The starting design is a 72-residue minibinder that lays two helices across a mostly helical target, an HPt domain-containing protein from Ekhidna. Every structure and binding effect described here comes from computation, not experiment.

Target sequence: MIGIKDAYPFLTNLLGEDADQVLHIVKITIEGLERDLLELAEAISLKDRVFARNTLHRMRSSLGHMAMNDVLTVMPRSRDEDLWERIPTFIIALKEELARQKKIIIQVEKTLL

Starting design: MSSEEKKERIEQIKKLMKQAKKVGDYAIEELKDFIKNQLPSATEEQVKNEISWLEYEQELKNAILKRIKKLL

A model of the two together, with the target as the first chain:
């Protein structure tokens, strides 16, 4: 079983070893990223670069707080000429990471019982 | 408490205050950009999502401040 510091070392260092608080922040970060994915899909549909930029800017903060470095590596910048071509790769990487995080949350919650 | 232990605690509090400031500054800069560039044409859903994200950033900042209070 995995403990809170092993699962979320960056947030635990920032917030202390208050497992309930760290897990709360993890959950609301993931909820926000899921909403951002829906908005990013809408921005793609509209080809709205300003909307995409706003959405990506919020996501960068959330990804940093979760230390999702592999996802950050493939995150496009809003000014990239090939923005629309790069976003699908980013969406796939993020969806895979969020699925992993949901499994980790379940494992961490078991250590709290 | 020893002088060295007091210095270490002050340095940790200083680092945490800087992190809380970074969270707040990022949120303020995002809000300024949203008001200037997106709000004039924003849908209700876009406004709600911006508010939800701002609330999330505030919750994180409050959690850092809570950690600081425990170190006092």
């Amino acid at each position: 079983m995995i403990g809170i510091k092993d699962a979320y070392p960056f947030l635990t260092n920032l917030l202390g070893e208050d497992a309930d608080q760290v897990l709360h922040i993890v959950k609301i970060t993931i909820e926000g990223l899921e909403r951002d994915l829906l908005e990013l899909a809408e921005a793609i549909s509209l080809k709205d670069r300003v909307f995409a930029r706003n959405t990506l800017h919020r996501m960068r903060s959330s990804l940093g707080h979760m230390a999702m470095n592999d996802v950050l590596t493939v995150m496009p910048r809003s000014r990239d000429e090939d923005l629309w071509e790069r976003i699908p790769t980013f969406i796939i990487a993020l969806k895979e990471e969020l699925a992993r995080q949901k499994k980790i949350i379940i494992q961490v919650e078991k250590t709290l019982l | 408490m020893s002088s060295e232990e007091k210095k270490e605690r002050i340095e940790q509090i200083k680092k945490l205050m800087k992190q809380a400031k970074k969270v707040g500054d990022y949120a303020i800069e995002e809000l300024k950009d949203f008001i200037k560039n997106q709000l004039p044409s924003a849908t209700e859903e876009q406004v709600k999502n911006e508010i939800s994200w701002l609330e999330y950033e505030q919750e994180l900042k409050n959690a850092i401040l809570k950690r600081i209070k425990k170190l006092l």

The binder's first helix runs from Leu16 and Gln19, on the target's Leu14, through Tyr26 and Glu30, on its His57, to Gln38 at its Phe51. The second returns past the target's Glu39, Arg58, Ile28 and His65, ending near its Gly16 loop. Each design mutates the incumbent, the best binder so far, and is compared with it.

What happens if the second helix takes Glu57 to Tyr and Ile64 to Leu?

Result: The design ranks far worse. Both positions keep their target partners, 57 hydrogen bonding to Ser61 and 64 resting on Leu14. However, the first helix loses contacts with the target's Leu14, Asn54 and His57 backbone, while the second gains some around its Asp36. The binder seems to shift, though either mutation could be responsible.

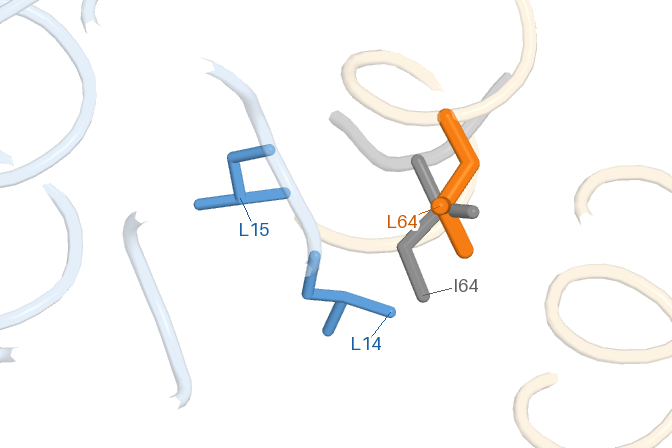
Ile64 to Leu beside the target's Leu14 and Leu15, with the old side chain gray, the new one orange and target residues blue. In every panel, a dashed line is a polar contact in that particular model; the text follows the consensus of the predictions, so the two can differ.

How does the binder fare with Gln46 to Arg and Arg67 to Asn, at opposite ends of the second helix?

Result: Predicted binding is improved, and this becomes the incumbent. Arg46 lies on the target's Phe51, as glutamine did. At 67, a hydrogen bond moves from the target's Asn13 backbone to its Leu14 backbone, keeping contact with Leu15 but not Gly16. Binder Gln38 also trades the target's Phe51 for a bond to its Val50 backbone. Arginine may suit the aromatic ring, and a short amide the backbone, but the credit cannot be divided.

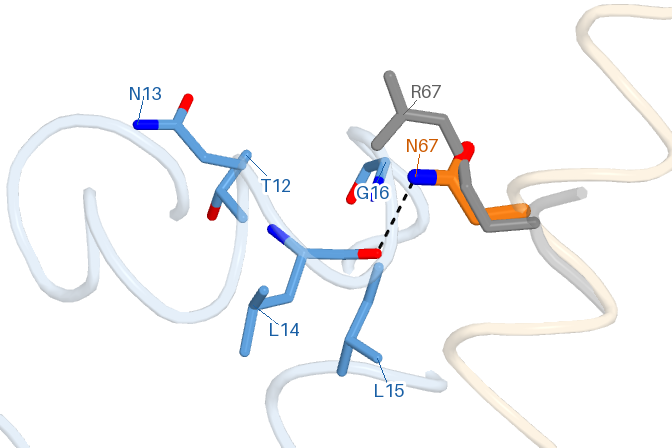
Arg67 to Asn beside target residues Thr12 to Gly16.

What about Leu16 to Tyr with Tyr26 to Thr, both in the first helix?

Result: The pair is predicted to be very harmful. Tyr16 stays on the target's Leu14 and adds a bond to its Asn13 backbone. Thr26, though, only grazes the target's Ser61, where tyrosine covered Ser61 and both packed against and hydrogen bonded to His57. That lost coverage is a plausible cause, although the bulkier residue at 16 may contribute.

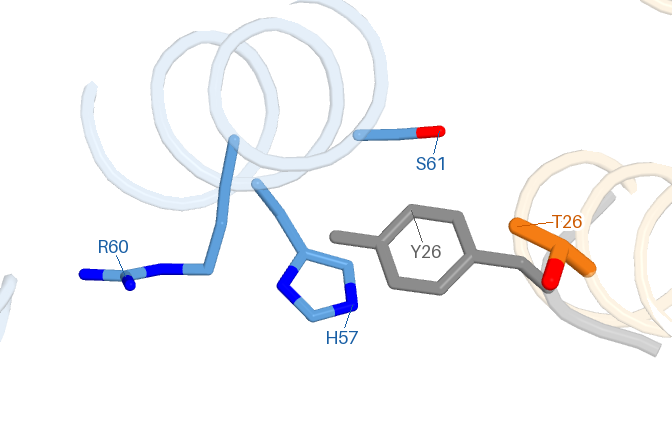
Tyr26 to Thr near the target's His57, Arg60 and Ser61.

What follows from combining Glu57 to Asp with Asn67 to Tyr?

Result: This ranks far worse, and no reliable binding arrangement emerges. Aspartate may be too short to reach the target's Ser61 as glutamate did, and tyrosine may be too large for asparagine's place against its Leu14 backbone. Both ideas remain conjecture.

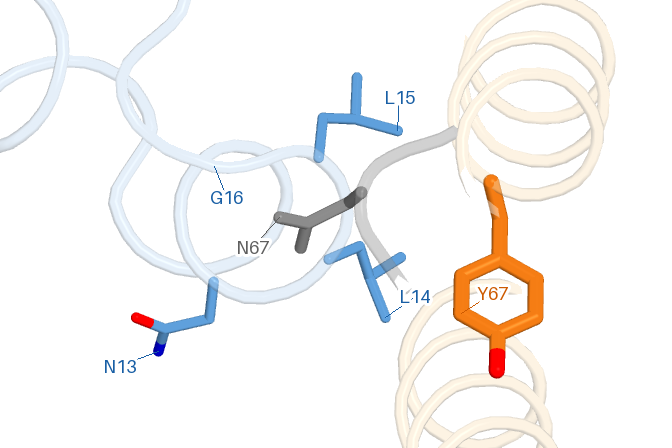
Asn67 to Tyr, with the variant overlaid on the earlier design's pose, beside target residues Asn13 to Gly16.

Suppose two neighbours in the second helix shrink, Glu59 to Asp and Leu60 to Val?

Result: Predicted binding is essentially unchanged, so the incumbent stays. Asp59 gives up the hydrogen bond to the target's His24 and only brushes its Ile25 and Ile28. Val60 keeps the target's His65 and adds Ile25, a natural partner for a branched hydrocarbon. Small rearrangements nearby may offset the loss, or the bond may matter little.

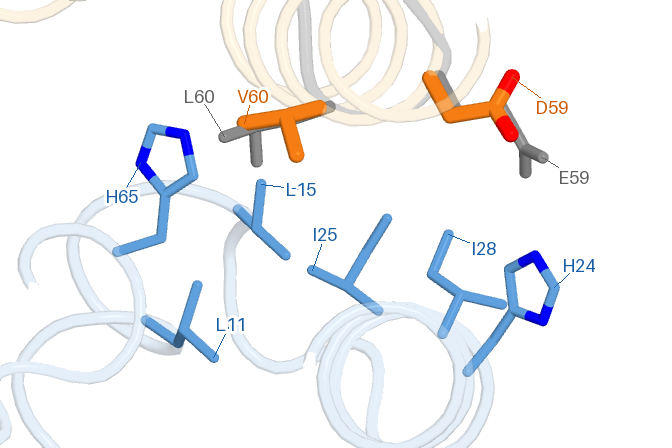
Leu60 to Val and Glu59 to Asp near the target's His24, Ile25, Ile28 and His65.

What does Arg46 to Ile do on its own?

Result: Predicted binding is reduced. Isoleucine still meets the target's Phe51, but binder Gln38 loses its bond to the target's Val50 backbone. Hydrophobic contact alone seems insufficient here, and arginine's reach or charge may matter.

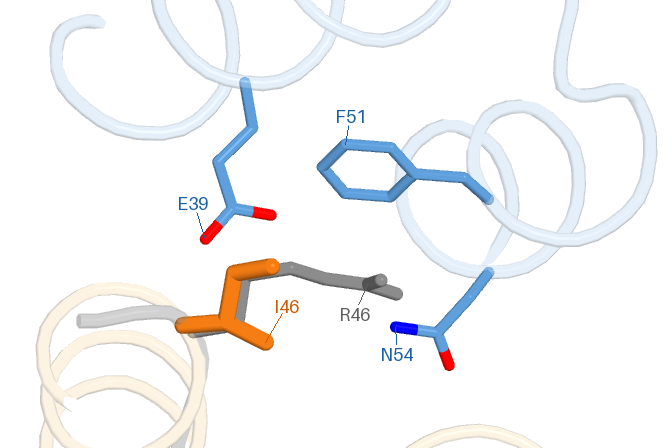
Arg46 to Ile near the target's Glu39, Phe51 and Asn54.

How does the first helix respond to Leu16 to Asp and Glu30 to Arg?

Result: The design ranks far worse, with no dependable placement on the target. Leu16 had covered the target's Leu14, a poor partner for a carboxylate. Glu30 had bonded to the target's Asn54 and lain against its His57 and Arg58, where another arginine could be repelled. Either mismatch might be enough.

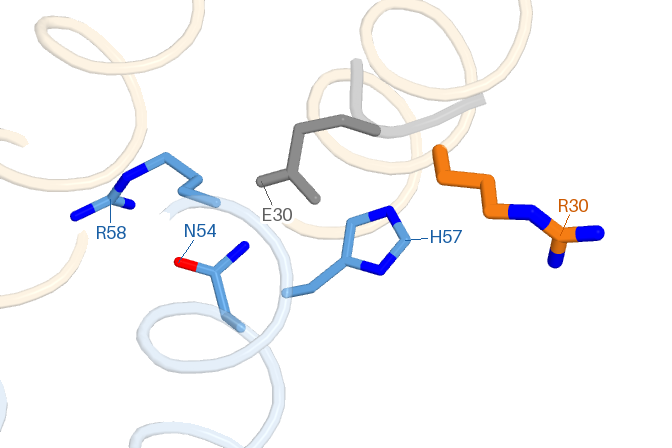
Glu30 to Arg, with the variant overlaid on the earlier design's pose, near the target's Asn54, His57 and Arg58.

What if each helix receives a glutamine, through Tyr26 to Gln and Glu57 to Gln?

Result: Together they are predicted to be harmless, but are not kept. Gln26 leaves the target's His57 and Ser61 to hydrogen bond with its His65, while Gln57 loses Ser61 and just skims His65. Binder Glu30 gains a salt bridge to the target's Arg58, and binder Trp53 a bond to its Ser62. Tyr26 is therefore replaceable in this combination, perhaps because the new polar contacts compensate.

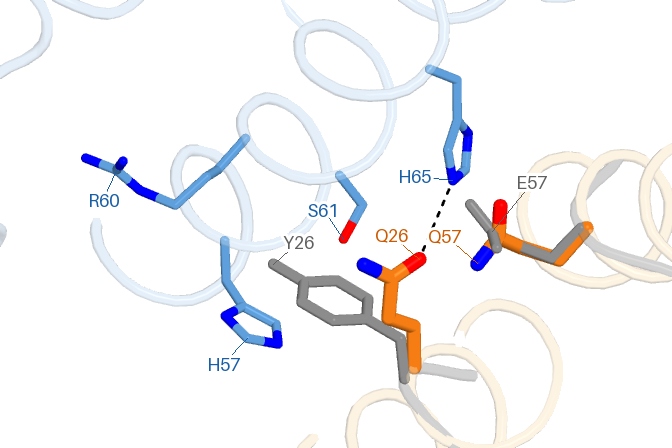
Tyr26 to Gln and Glu57 to Gln near the target's His57, Arg60, Ser61 and His65.

What is the effect of Phe34 to Ile in the first helix?

Result: Predicted binding is sharply reduced. Phenylalanine only grazed the target's Asn54, and isoleucine makes no lasting contact, so direct interactions explain little. Elsewhere, binder Tyr26 loses its bonds to the target's His57, while binder Asn49 and Trp53 pick up the target's Asp36. Phe34 may support the helix packing that positions these other residues.

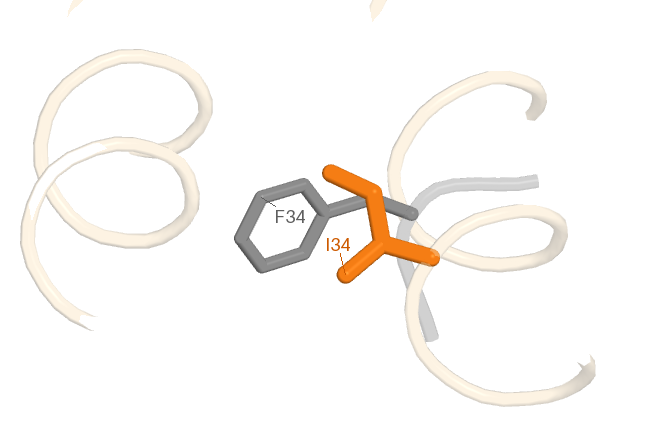
Phe34 to Ile, with the old binder overlaid on the new pose and no target residue near enough to draw.

And Gln38 to Thr, further along that helix?

Result: The design ranks about level and is set aside. Glutamine bonded to the target's Val50 backbone and rested on its Asn54, whereas the shorter threonine hardly reaches either. That bond appears dispensable, so its loss probably does not explain the result with Ile46.

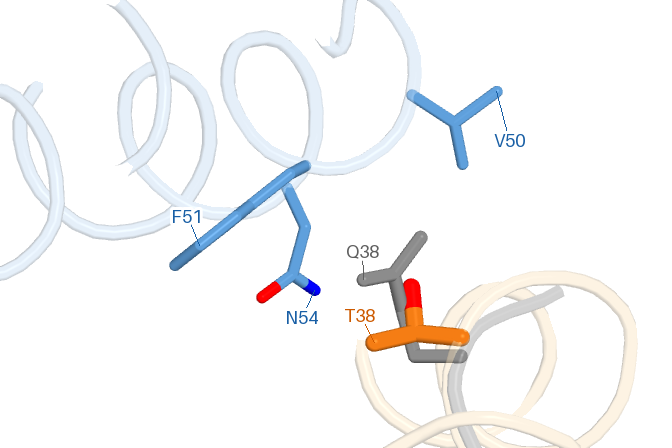
Gln38 to Thr near the target's Val50, Phe51 and Asn54.

What happens when Glu50 to Asn removes a charge from the second helix?

Result: No clear change in binding is predicted, and Glu50 stays. The salt bridge to the target's Arg58 gives way to packing on that residue and hydrogen bonds to both Arg58 and Asn54, while binder Tyr26 and Glu30 shed some contacts. A neutral hydrogen-bonding group can apparently stand in for the acid.

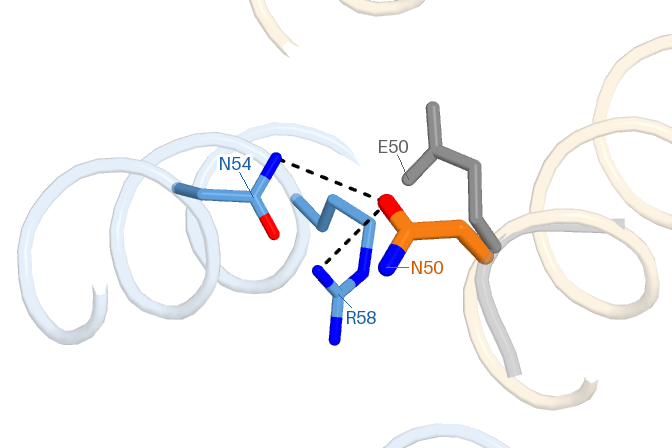
Glu50 to Asn beside the target's Asn54 and Arg58.

How about Glu50 to Gln together with Asn67 to Leu?

Result: The combination is predicted to be very harmful and yields no trustworthy pose. Glutamine removes the charge facing the target's Arg58, but asparagine did so without penalty. Suspicion thus leans toward Leu67, whose side chain cannot hydrogen bond to the target's Leu14 backbone, though neither mutation is tested alone.

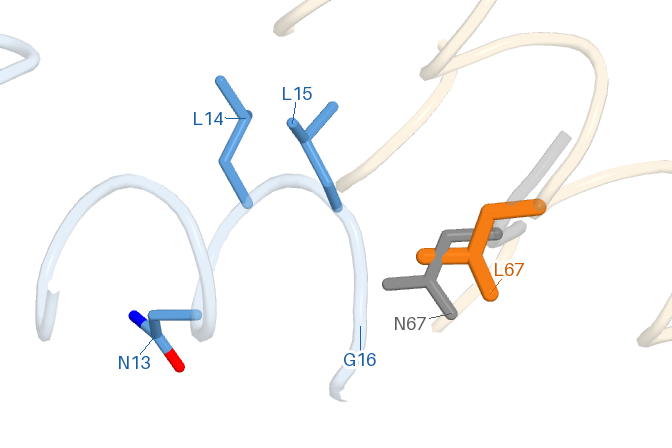
Asn67 to Leu beside target residues Asn13 to Gly16.

What comes of Leu60 to Ile, which moves a branch in the side chain?

Result: Predicted binding stays about the same, as does the incumbent. Like valine, isoleucine keeps the target's His65 and adds its Ile25, while binder Glu59 and Ala63 lose some packing. This site seems to accept several aliphatic shapes.

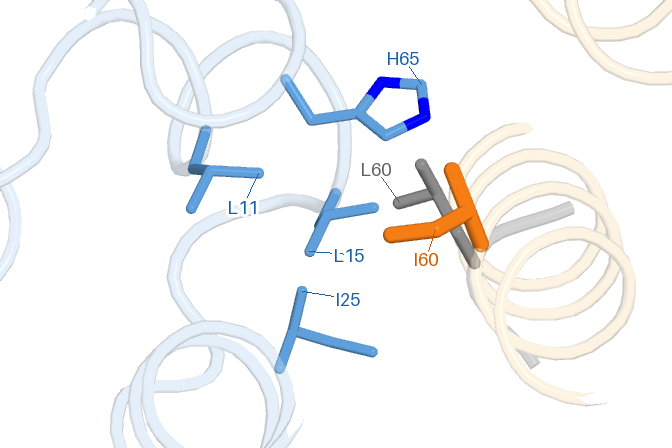
Leu60 to Ile among the target's Leu11, Leu15, Ile25 and His65.

What does reversing a charge with Arg46 to Glu do?

Result: It ranks worse. Glutamate still touches the target's Phe51, and binder Gln38 again loses its backbone bond. Since both isoleucine and glutamate fall short, positive charge may be valuable beside that ring and the target's nearby Glu39.

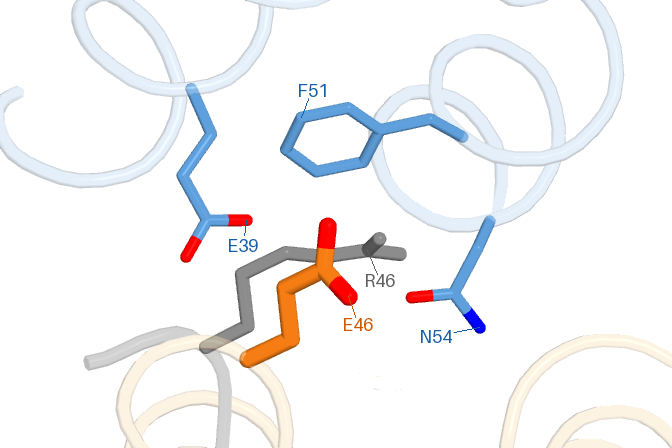
Arg46 to Glu near the target's Glu39, Phe51 and Asn54.

What if Glu59 to Ile puts a hydrocarbon opposite the target's Ile28?

Result: The mutation is predicted to be harmless, though it is not adopted. Packing on the target's Ile28 remains, the bond to its His24 disappears, and binder Ala63 slips off its Leu15. As with aspartate, the His24 bond seems to count for little.

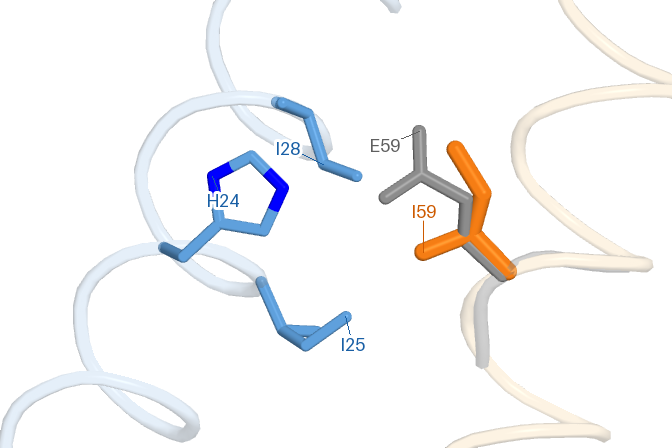
Glu59 to Ile near the target's His24, Ile25 and Ile28.

How does Asn49 to Lys fare opposite the target's Glu39?

Result: Predicted binding is reduced. Lysine keeps the packing on the target's Glu39 and turns asparagine's hydrogen bond into a salt bridge, so the contacts do not explain the drop. Possibly the target's nearby Arg35 repels it, or fixing a flexible side chain costs more than the charge pair returns.

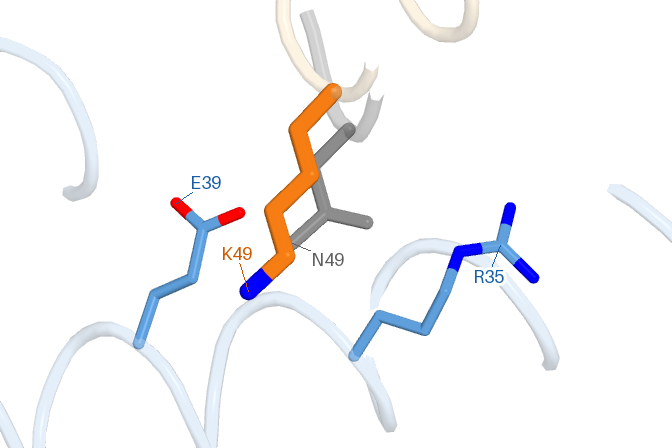
Asn49 to Lys near the target's Arg35 and Glu39.

What does Gln19 to Tyr do in the first helix?

Result: It is predicted to be helpful, and this design becomes the incumbent. Glutamine touched only the target's Leu14, whereas tyrosine packs against its Phe10, Leu14 and His65 and hydrogen bonds to His65. Binder Glu57 also bonds to that histidine, as binder Tyr56 stops doing so. A ring with a polar tip plausibly suits a hydrophobic patch bordered by histidine.

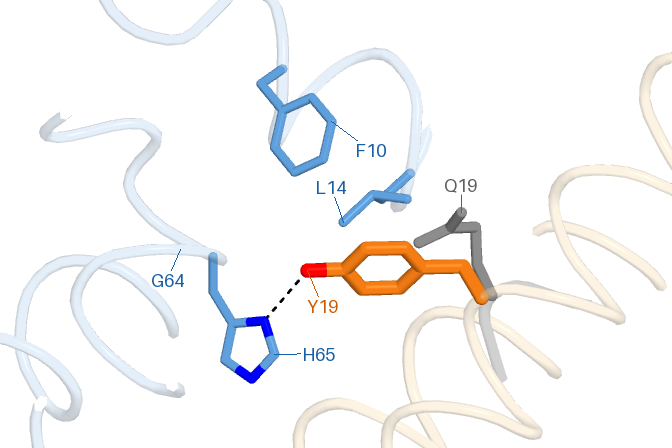
Gln19 to Tyr among the target's Phe10, Leu14, Gly64 and His65.

What results from Ile64 to Ala with Lys70 to Glu, near the binder's C-terminus?

Result: The design ranks far worse. Ala64 scarcely reaches the target's Leu14, which isoleucine covered, and binder Tyr19 loses the target's Phe10. Lys70 only brushed the target's Asp18, and Glu70 makes no lasting contact. Thinner hydrophobic packing is a likely cause, but repulsion from Asp18 cannot be excluded.

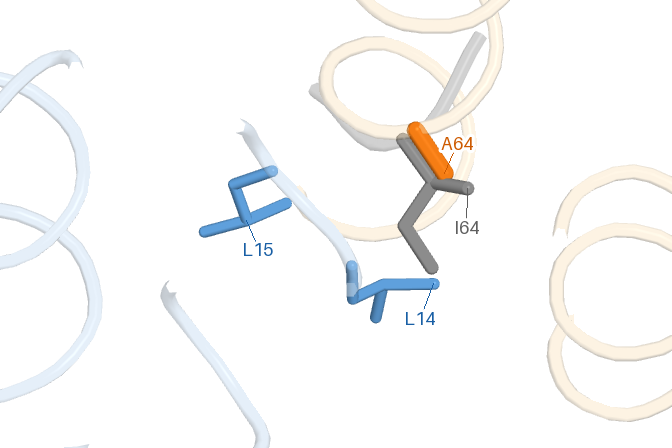
Ile64 to Ala beside the target's Leu14 and Leu15.

The best design overall carries Gln19 to Tyr, Gln46 to Arg and Arg67 to Asn. It ranks far better than the start, and its interface is modelled with confidence.

Final design: MSSEEKKERIEQIKKLMKYAKKVGDYAIEELKDFIKNQLPSATEERVKNEISWLEYEQELKNAILKNIKKLL

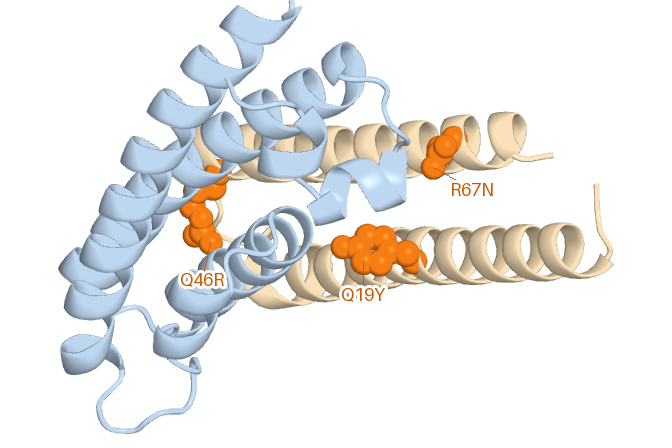
The final complex, with the target pale blue, the binder pale orange and side chains that differ from the start as orange spheres.

The predictions favor a binder that covers the target's Phe10, Leu14 and His65 patch with tyrosine at 19, flanked by hydrophobic Leu16 and Ile64. They favor arginine at 46 against the target's Phe51, asparagine at 49 by its Glu39, and phenylalanine at 34, probably for internal support. A small amide at 67 appears to suit the target's Leu14 backbone, although it is never tested alone. Around the target's His57 and Arg58, the favored design offers Tyr26, Glu30 and an acid or asparagine at 50, with Tyr56 lying across the target's Ile28 and His65.

Binder positions 38, 59 and 60 tolerate the substitutions tried. The predictions argue against isoleucine at 34, isoleucine or glutamate at 46, and lysine at 49. From paired mutations only, they also warn against tyrosine or leucine at 67, charge or lost bulk opposite the target's Leu14, and positive charge facing its Arg58.